Student: The target is the prevent-host-death protein from a Gemmatimonadota bacterium, with this sequence: MAIRWASDRMNQLERAALERKRVVVERRGAEFVVVALAVRAGARGDVLVGRLPMTGEAMEFALAELDAVSILD

The starting design is an 84-residue minibinder: SEALRRVFNILGFSFSPEQAGAPAAYEENRDRLLASGLSDDEIADEFERFLRELAERFGIEELEPEAVAETFRELLERFRREQQ

Modelled complex:
């Protein structure tokens, strides 16, 4: 079930990115953990930009595709 | 133990295919720690030490063992809470 992106949830995610917090996302049944770097407008809607903790590799997630988002302290 | 396995699995998806041997070493260490009987804190400390050795052995320059071990602890705490 897709996430509803109300303004308060979007603000929380944007703040997490400013603070470089780790976030857990679920997309099509798979879990990912990334360091949040930015929320950016993309061609098909807003995108979470992150990097993988183990390798530093950049990874992007279309917000419309996410089933869950959880911000770690 | 299911929470612990879940944490190892979510972090394990971070490896790139070009780091040959690292996934197998990671899985071997995961299995060792899952079978160890150690406390969560002891497992996290051993995991950090393992990550230092892994980064050195496989030349993973971007790997920051202390930061990843902190992520491990936070994920484990969260997942254990979800199981209650």
């Amino acid at each position: 079930m897709a996430i509803r992106w109300a303004s308060d949830r979007m603000n929380q995610l944007e703040r997490a990115a400013l603070e470089r917090k780790r976030v857990v996302v679920e997309r099509r049944g798979a879990e990912f953990v990334v360091v949040a770097l930015a929320v950016r407008a993309g061609a098909r809607g807003d995108v979470l930009v992150g990097r993988l903790p183990m390798t530093g590799e950049a990874m992007e997630f279309a917000l419309a595709e996410l089933d869950a988002v959880s911000i770690l302290d | 133990s299911e929470a612990l396995r879940r944490v190892f699995n979510i972090l394990g998806f971070s490896f790139s295919p070009e780091q040959a041997g690292a996934p197998a070493a990671y899985e071997e260490n995961r299995d060792r720690l899952l079978a160890s009987g150690l406390s969560d804190d002891e497992i996290a400390d051993e995991f950090e030490r393992f990550l230092r050795e892994l980064a050195e052995r496989f030349g993973i320059e971007e790997l920051e063992p202390e930061a990843v071990a902190e992520t491990f602890r936070e994920l484990l705490e969260r997942f254990r809470r979800e199981q209650q």

How does it sit on the target?

Tutor: All structures and binding effects here are computed, not measured, and may be mistaken. On binder helix 1, R6 forms a salt bridge with target E31, and I10 lies against the strand from E31 to V33. Binder F15, Y26, L51, L63 and V68 gather around M54 in a target loop. Helix 4 meets target R22, S70 and L72.

Student: Trial 1 is R6A+L63N. R6 pairs with target E31, and L63, in a loop, touches target M54. What happens?

Tutor: Predicted affinity falls sharply, and no reliable pose emerges. Losing a charge pair and a hydrophobic contact could each hurt. The starting design remains our reference, the best so far and the base for the next mutations.

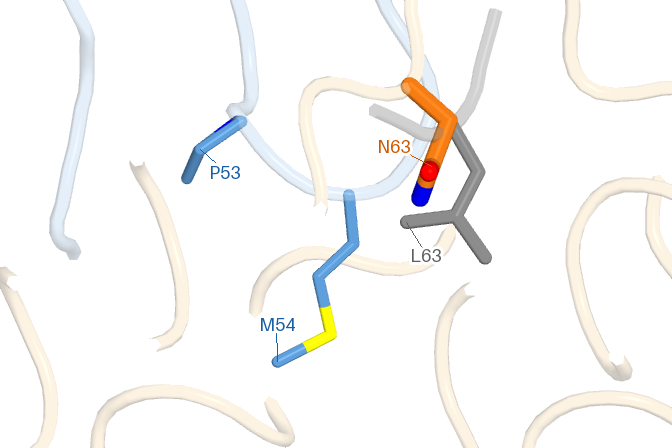
L63N near target P53 and M54, with the old side chain gray, the new one orange and target residues blue. Throughout, dashed lines are the polar contacts of just the one model drawn; the description keeps to bonds found in a majority of the models.

Student: Trial 2 changes two loop residues, Q19Y+E62Q. Q19 grazes target T55, while E62 rests on target T55 and G56.

Tutor: Predicted affinity rises, making this the reference. Y19 lies against target T55, Q62 keeps the G56 contact, and binder E74 now reaches target L72 and D73. The aromatic ring may cover the target loop better, though either mutation could be responsible.

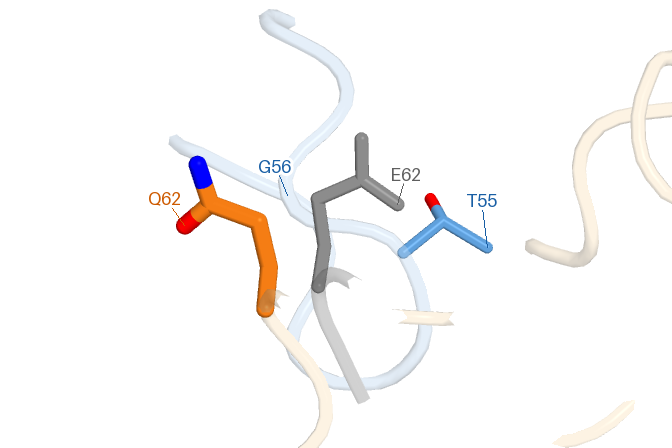
E62Q beside target T55 and G56.

Student: Trial 3 is V68M+E74V, on helix 4. V68 touches target P53 and M54. E74 pairs with target R22, touches L72 and hydrogen-bonds to the backbone of D73, close to its negative charge.

Tutor: There is a large fall in predicted affinity, with no dependable pose. Valine cannot make glutamate's polar contacts, and methionine might crowd the target loop.

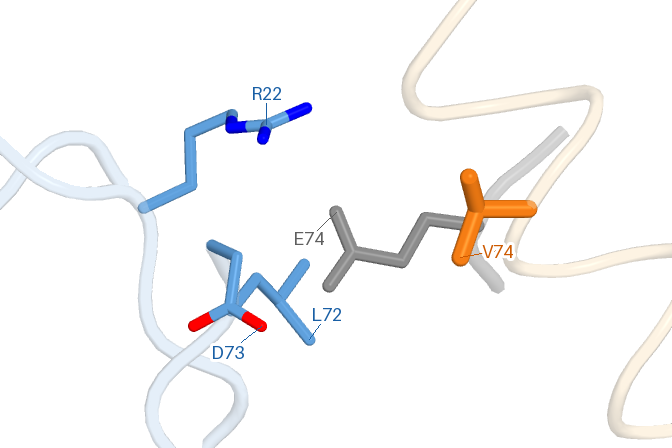
E74V laid onto the earlier design's pose, near target R22, L72 and D73.

Student: What about trial 4, I10E+E74K? I10 covers target E31, F32 and V33, and E74 has its salt bridge to target R22.

Tutor: Predicted affinity falls steeply, and the binder's placement is uncertain. Repulsion is plausible at both sites, since the old pose would put glutamate near target E31 and lysine near target R22.

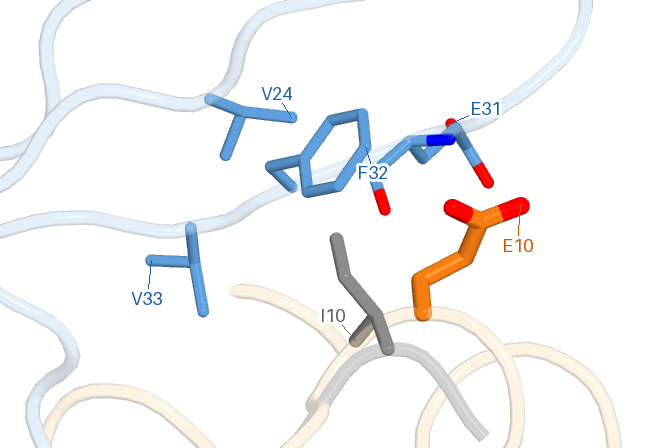
I10E laid onto the earlier design's pose, near target V24, E31, F32 and V33.

Student: Trial 5 is R78Q+F79M, on helix 4. R78 hydrogen-bonds to target S70 and the I71 backbone and leans on L72. F79 only brushes target E31.

Tutor: The pair brings a large fall in predicted affinity. Q78 hardly reaches the target, M79 has no steady contact, and binder E74 loses its hold on target L72 and D73. Glutamine is probably too short to stand in for arginine.

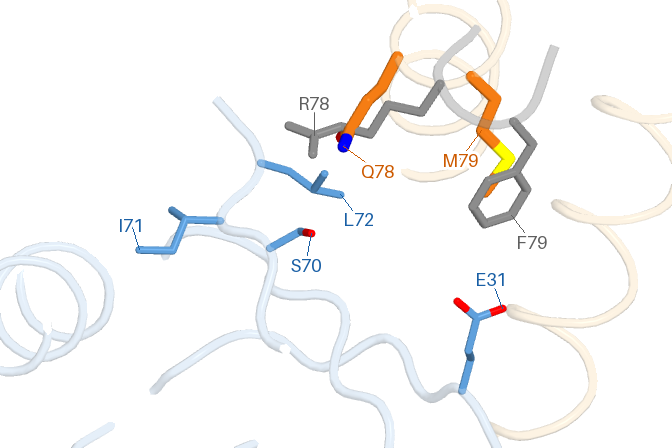
R78Q+F79M with target E31, S70, I71 and L72.

Student: Trial 6 combines I10Q+Y19F+T71Q. I10 sits on the target strand, Y19 on target T55, and T71, on helix 4, hydrogen-bonds to target R22.

Tutor: Predicted affinity falls far below the reference, without a trustworthy pose. A polar residue at position 10 may suit target F32 and V33 poorly, but the three effects cannot be separated.

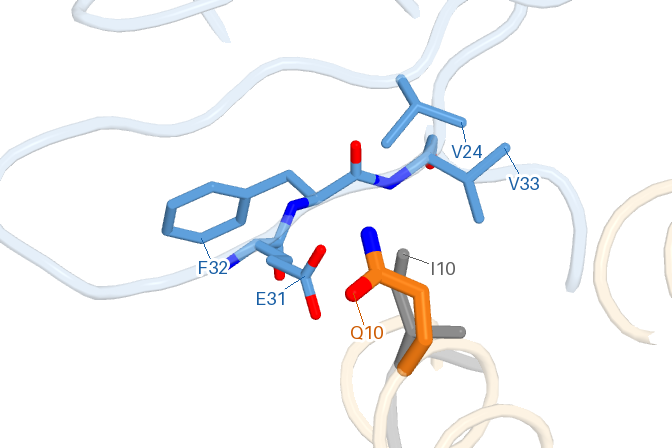
I10Q laid onto the earlier design's pose, beside target E31, F32 and V33.

Student: In trial 7, R6V+Y26M replaces the partner of target E31 and a helix 2 ring touching target M54. How does it fare?

Tutor: Predicted affinity falls heavily, and no clear pose emerges. Valine cannot form the salt bridge, and flexible methionine may support target M54 less well than a ring.

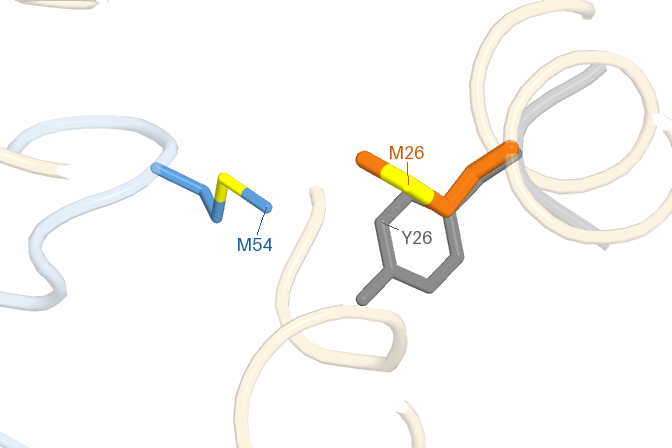
Y26M beside target M54.

Student: Trial 8 is F15D+F47L. In this reference, loop residue F15 just grazes target T55, and F47 on helix 3 grazes target M54.

Tutor: Predicted affinity holds about level, so the reference stays. Neither new residue has a steady contact, and binder I10 slips off target F32. Both rings seem to contribute little to binding in this design.

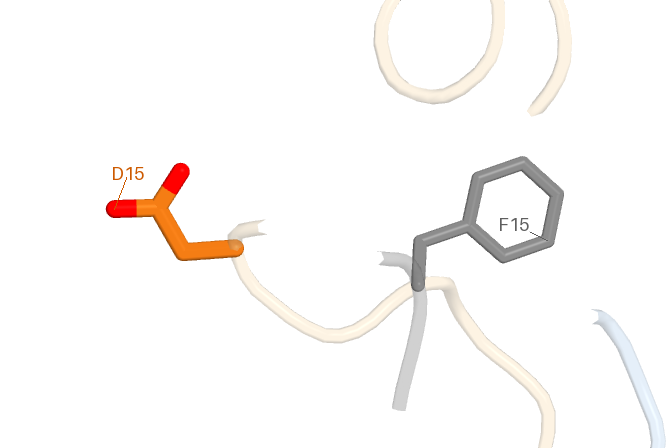
F15D, with the old binder laid onto the new pose and no target residue close enough to draw.

Student: Trial 9 makes S14A+S16D in the same loop. S14 lightly touches target L52 and T55, and S16 rests on T55.

Tutor: This time predicted affinity falls. A14 makes only faint contacts, while D16 lies against target E57. Those neighbouring negative charges are a likely cause.

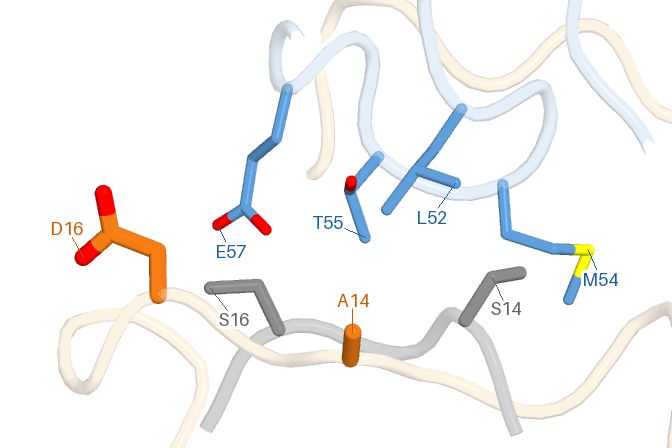
S14A+S16D with target L52, M54, T55 and E57.

Student: Trial 10 is Y19T+Y26F+E74W. The old residues contact target T55, M54 and the R22, L72 and D73 patch, respectively.

Tutor: The fall in predicted affinity is large. F26 still touches target M54, but T19 has no steady contact and W74 keeps only target L72, which binder R78 stops touching. The lost salt bridge and reduced loop coverage may both matter.

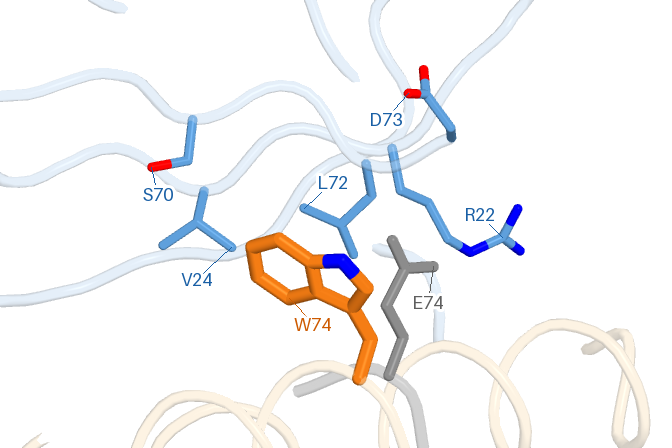
E74W among target R22, V24, S70, L72 and D73.

Student: And trial 11, R6W+I10V? These are the helix 1 residues that pair with target E31 and cover its strand.

Tutor: Predicted affinity falls. W6 touches and hydrogen-bonds to target E31, while V10 contacts only target V33, adding a hydrogen bond between their backbones. Apparently these do not make up for the charge pair and isoleucine's wider reach.

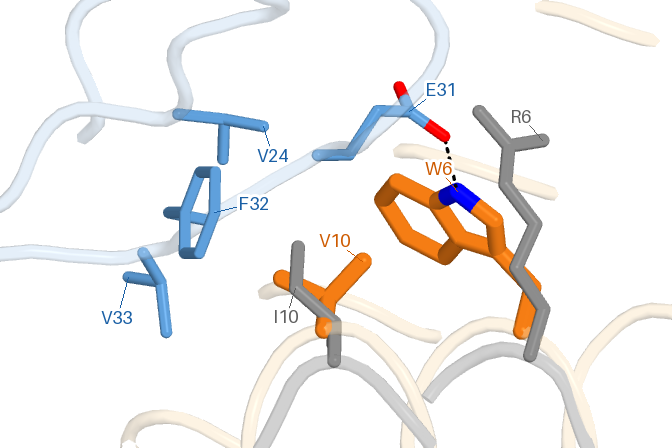
R6W+I10V with target V24, E31, F32 and V33.

Student: Trial 12 alters a loop with Q62E+L63I+E64P. Q62 touches target G56, L63 touches target M54, and E64 has no steady contact.

Tutor: Predicted affinity falls a long way, leaving no reliable pose to interpret. Proline and beta-branched isoleucine both restrict the backbone, so they might reshape the loop.

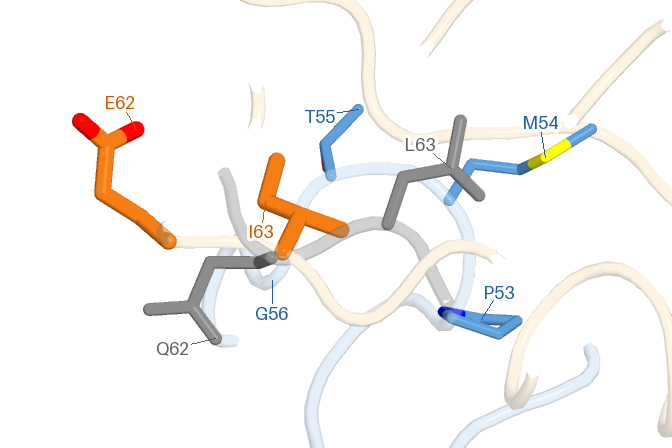
Q62E+L63I laid onto the earlier design's pose, near target P53, M54, T55 and G56.

Student: Trial 13 is F13A+P23R+G37S. P23 is in helix 2, the others are in loops, and none steadily touches the target.

Tutor: Predicted affinity rises, and all three mutations join the reference. A13 now sits against target F32, while R23 and S37 make no steady contact. A smaller residue may let the loop settle closer, but indirect effects of the other two are possible.

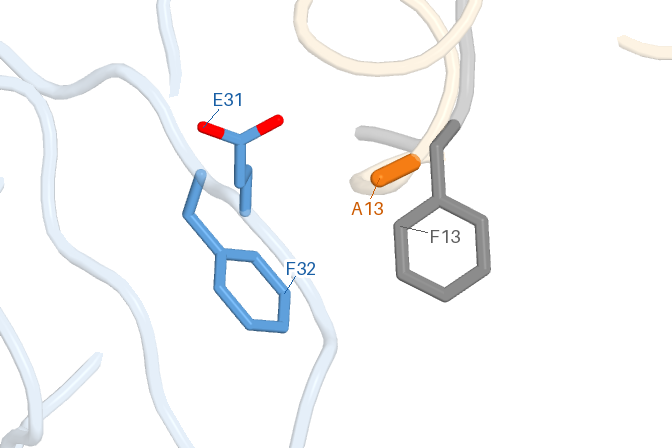
F13A near target E31 and F32.

Student: Trial 14 is I10H+L51V+L63D. I10 covers the target strand, while L51 on helix 3 and L63 both touch target M54.

Tutor: Here predicted affinity falls sharply. H10 hydrogen-bonds to target E31 but misses F32 and V33, and binder R6 loses its salt bridge. V51 scarcely reaches target M54, and D63 pairs with target R51 instead. The new polar contacts seem a poor trade for hydrophobic packing.

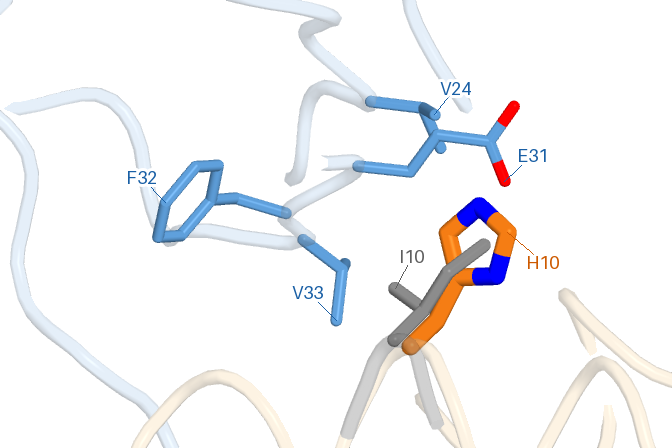
I10H with target V24, E31, F32 and V33.

Student: What of trial 15, F15W+T71Y+E74Q? F15 now lies against target M54 and T55, while T71 hydrogen-bonds to target R22 and E74 pairs with its charge.

Tutor: Predicted affinity falls greatly. W15 keeps the same partners. Y71 spreads over target R22, V35 and P53 but lacks the hydrogen bond, and Q74 offers a hydrogen bond in place of the salt bridge. A weaker polar grip on target R22 is the likely cost.

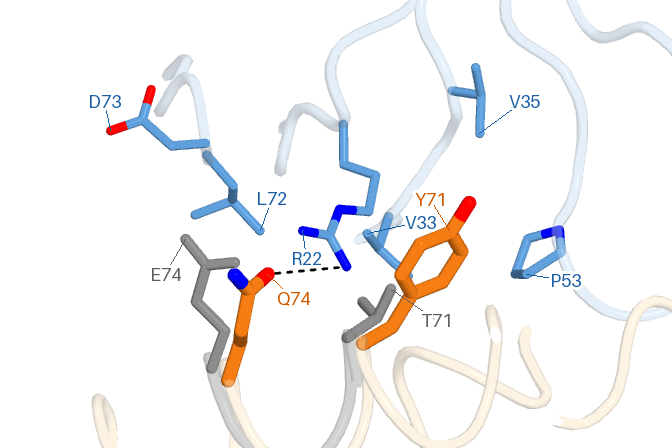
T71Y+E74Q with target R22, V35, P53 and L72.

Student: Trial 16 is L11S+S14A. L11 on helix 1 touches target V33, and S14 now touches target L52.

Tutor: Predicted affinity falls. A14 adds a contact with target F32, but S11 only skims target V33 and M54. Losing leucine's hydrophobic bulk may outweigh whatever alanine adds.

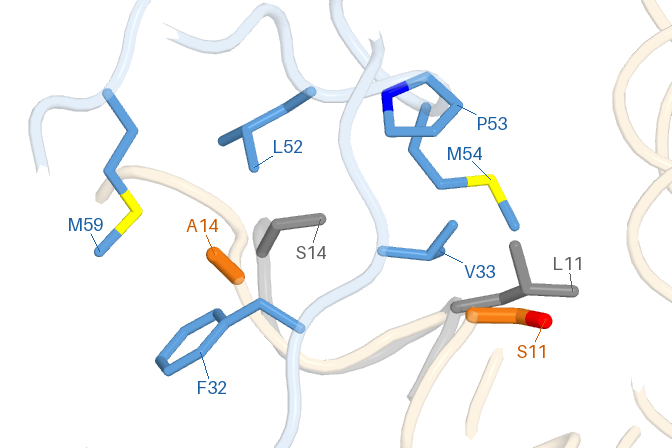
L11S+S14A with target F32, V33, L52 and M54.

Student: Trial 17 is S14V+E70D. S14 rests on target L52, and E70 on helix 4 only brushes target R22 in this reference.

Tutor: Predicted affinity rises, and this becomes the reference. V14 nestles against target F32, L52 and M59, while D70 stays marginal. Valine plausibly fills that hydrophobic patch better than serine or alanine, although it is not tried alone.

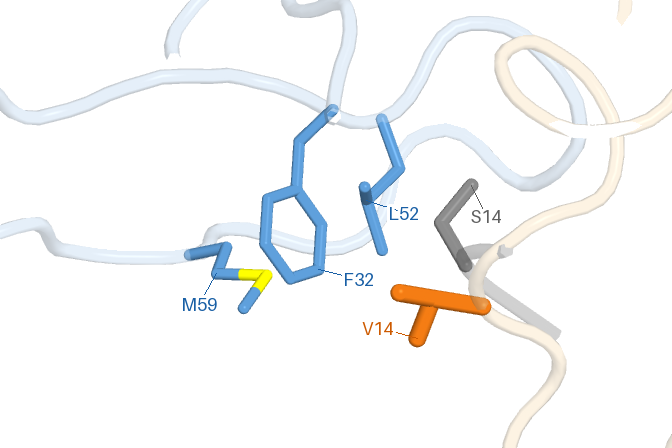
S14V with target F32, L52 and M59.

Student: Trial 18 is R6K+S16N+T71E. R6 pairs with target E31, S16 now hydrogen-bonds to target E57, and T71 to target R22.

Tutor: Predicted affinity falls steeply, with no convincing pose, so the reference stands. The charges look compatible, and there are no contacts to explain the result. Side-chain length and hydrogen-bond geometry may matter too.

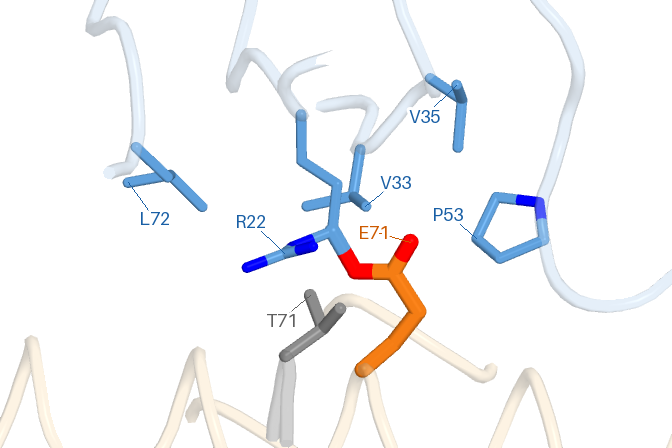
T71E near target R22, V33, V35, P53 and L72.

Student: Which design comes out best overall?

Tutor: The one from trial 17, carrying F13A+S14V+Q19Y+P23R+G37S+E62Q+E70D. Its predicted affinity is far above the starting design's, and its interface is modelled with confidence.

Its sequence is: SEALRRVFNILGAVFSPEYAGARAAYEENRDRLLASSLSDDEIADEFERFLRELAERFGIEQLEPEAVADTFRELLERFRREQQ

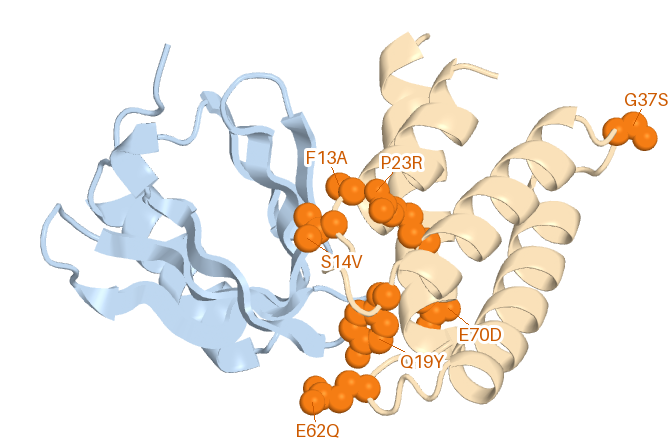
The whole final complex, with the target pale blue, the binder pale orange and side chains that differ from the start as orange spheres.

Student: So what does this target want from a binder?

Tutor: The mutations come in groups, so each position's role is an inference. The predictions favor hydrophobic cover for target F32, V33, L52 and M59, supplied by binder I10, L11, a small A13 and V14. They also favor surrounding target M54 with binder Y26, L51 and L63, and laying a ring such as Y19 against target T55.

Around that packing, they favor specific polar partners: binder R6 for target E31, binder T71 and E74 for target R22, a neutral S16 for target E57, and a long R78 for target S70 and the I71 backbone. Designs fare worse in the predictions when they put polar residues at binder positions 10, 11 or 63, remove the charge at 6, 74 or 78, or place an acid at 16. The favored approach keeps those contacts and adds packing from loop positions that make little of the target surface beside them.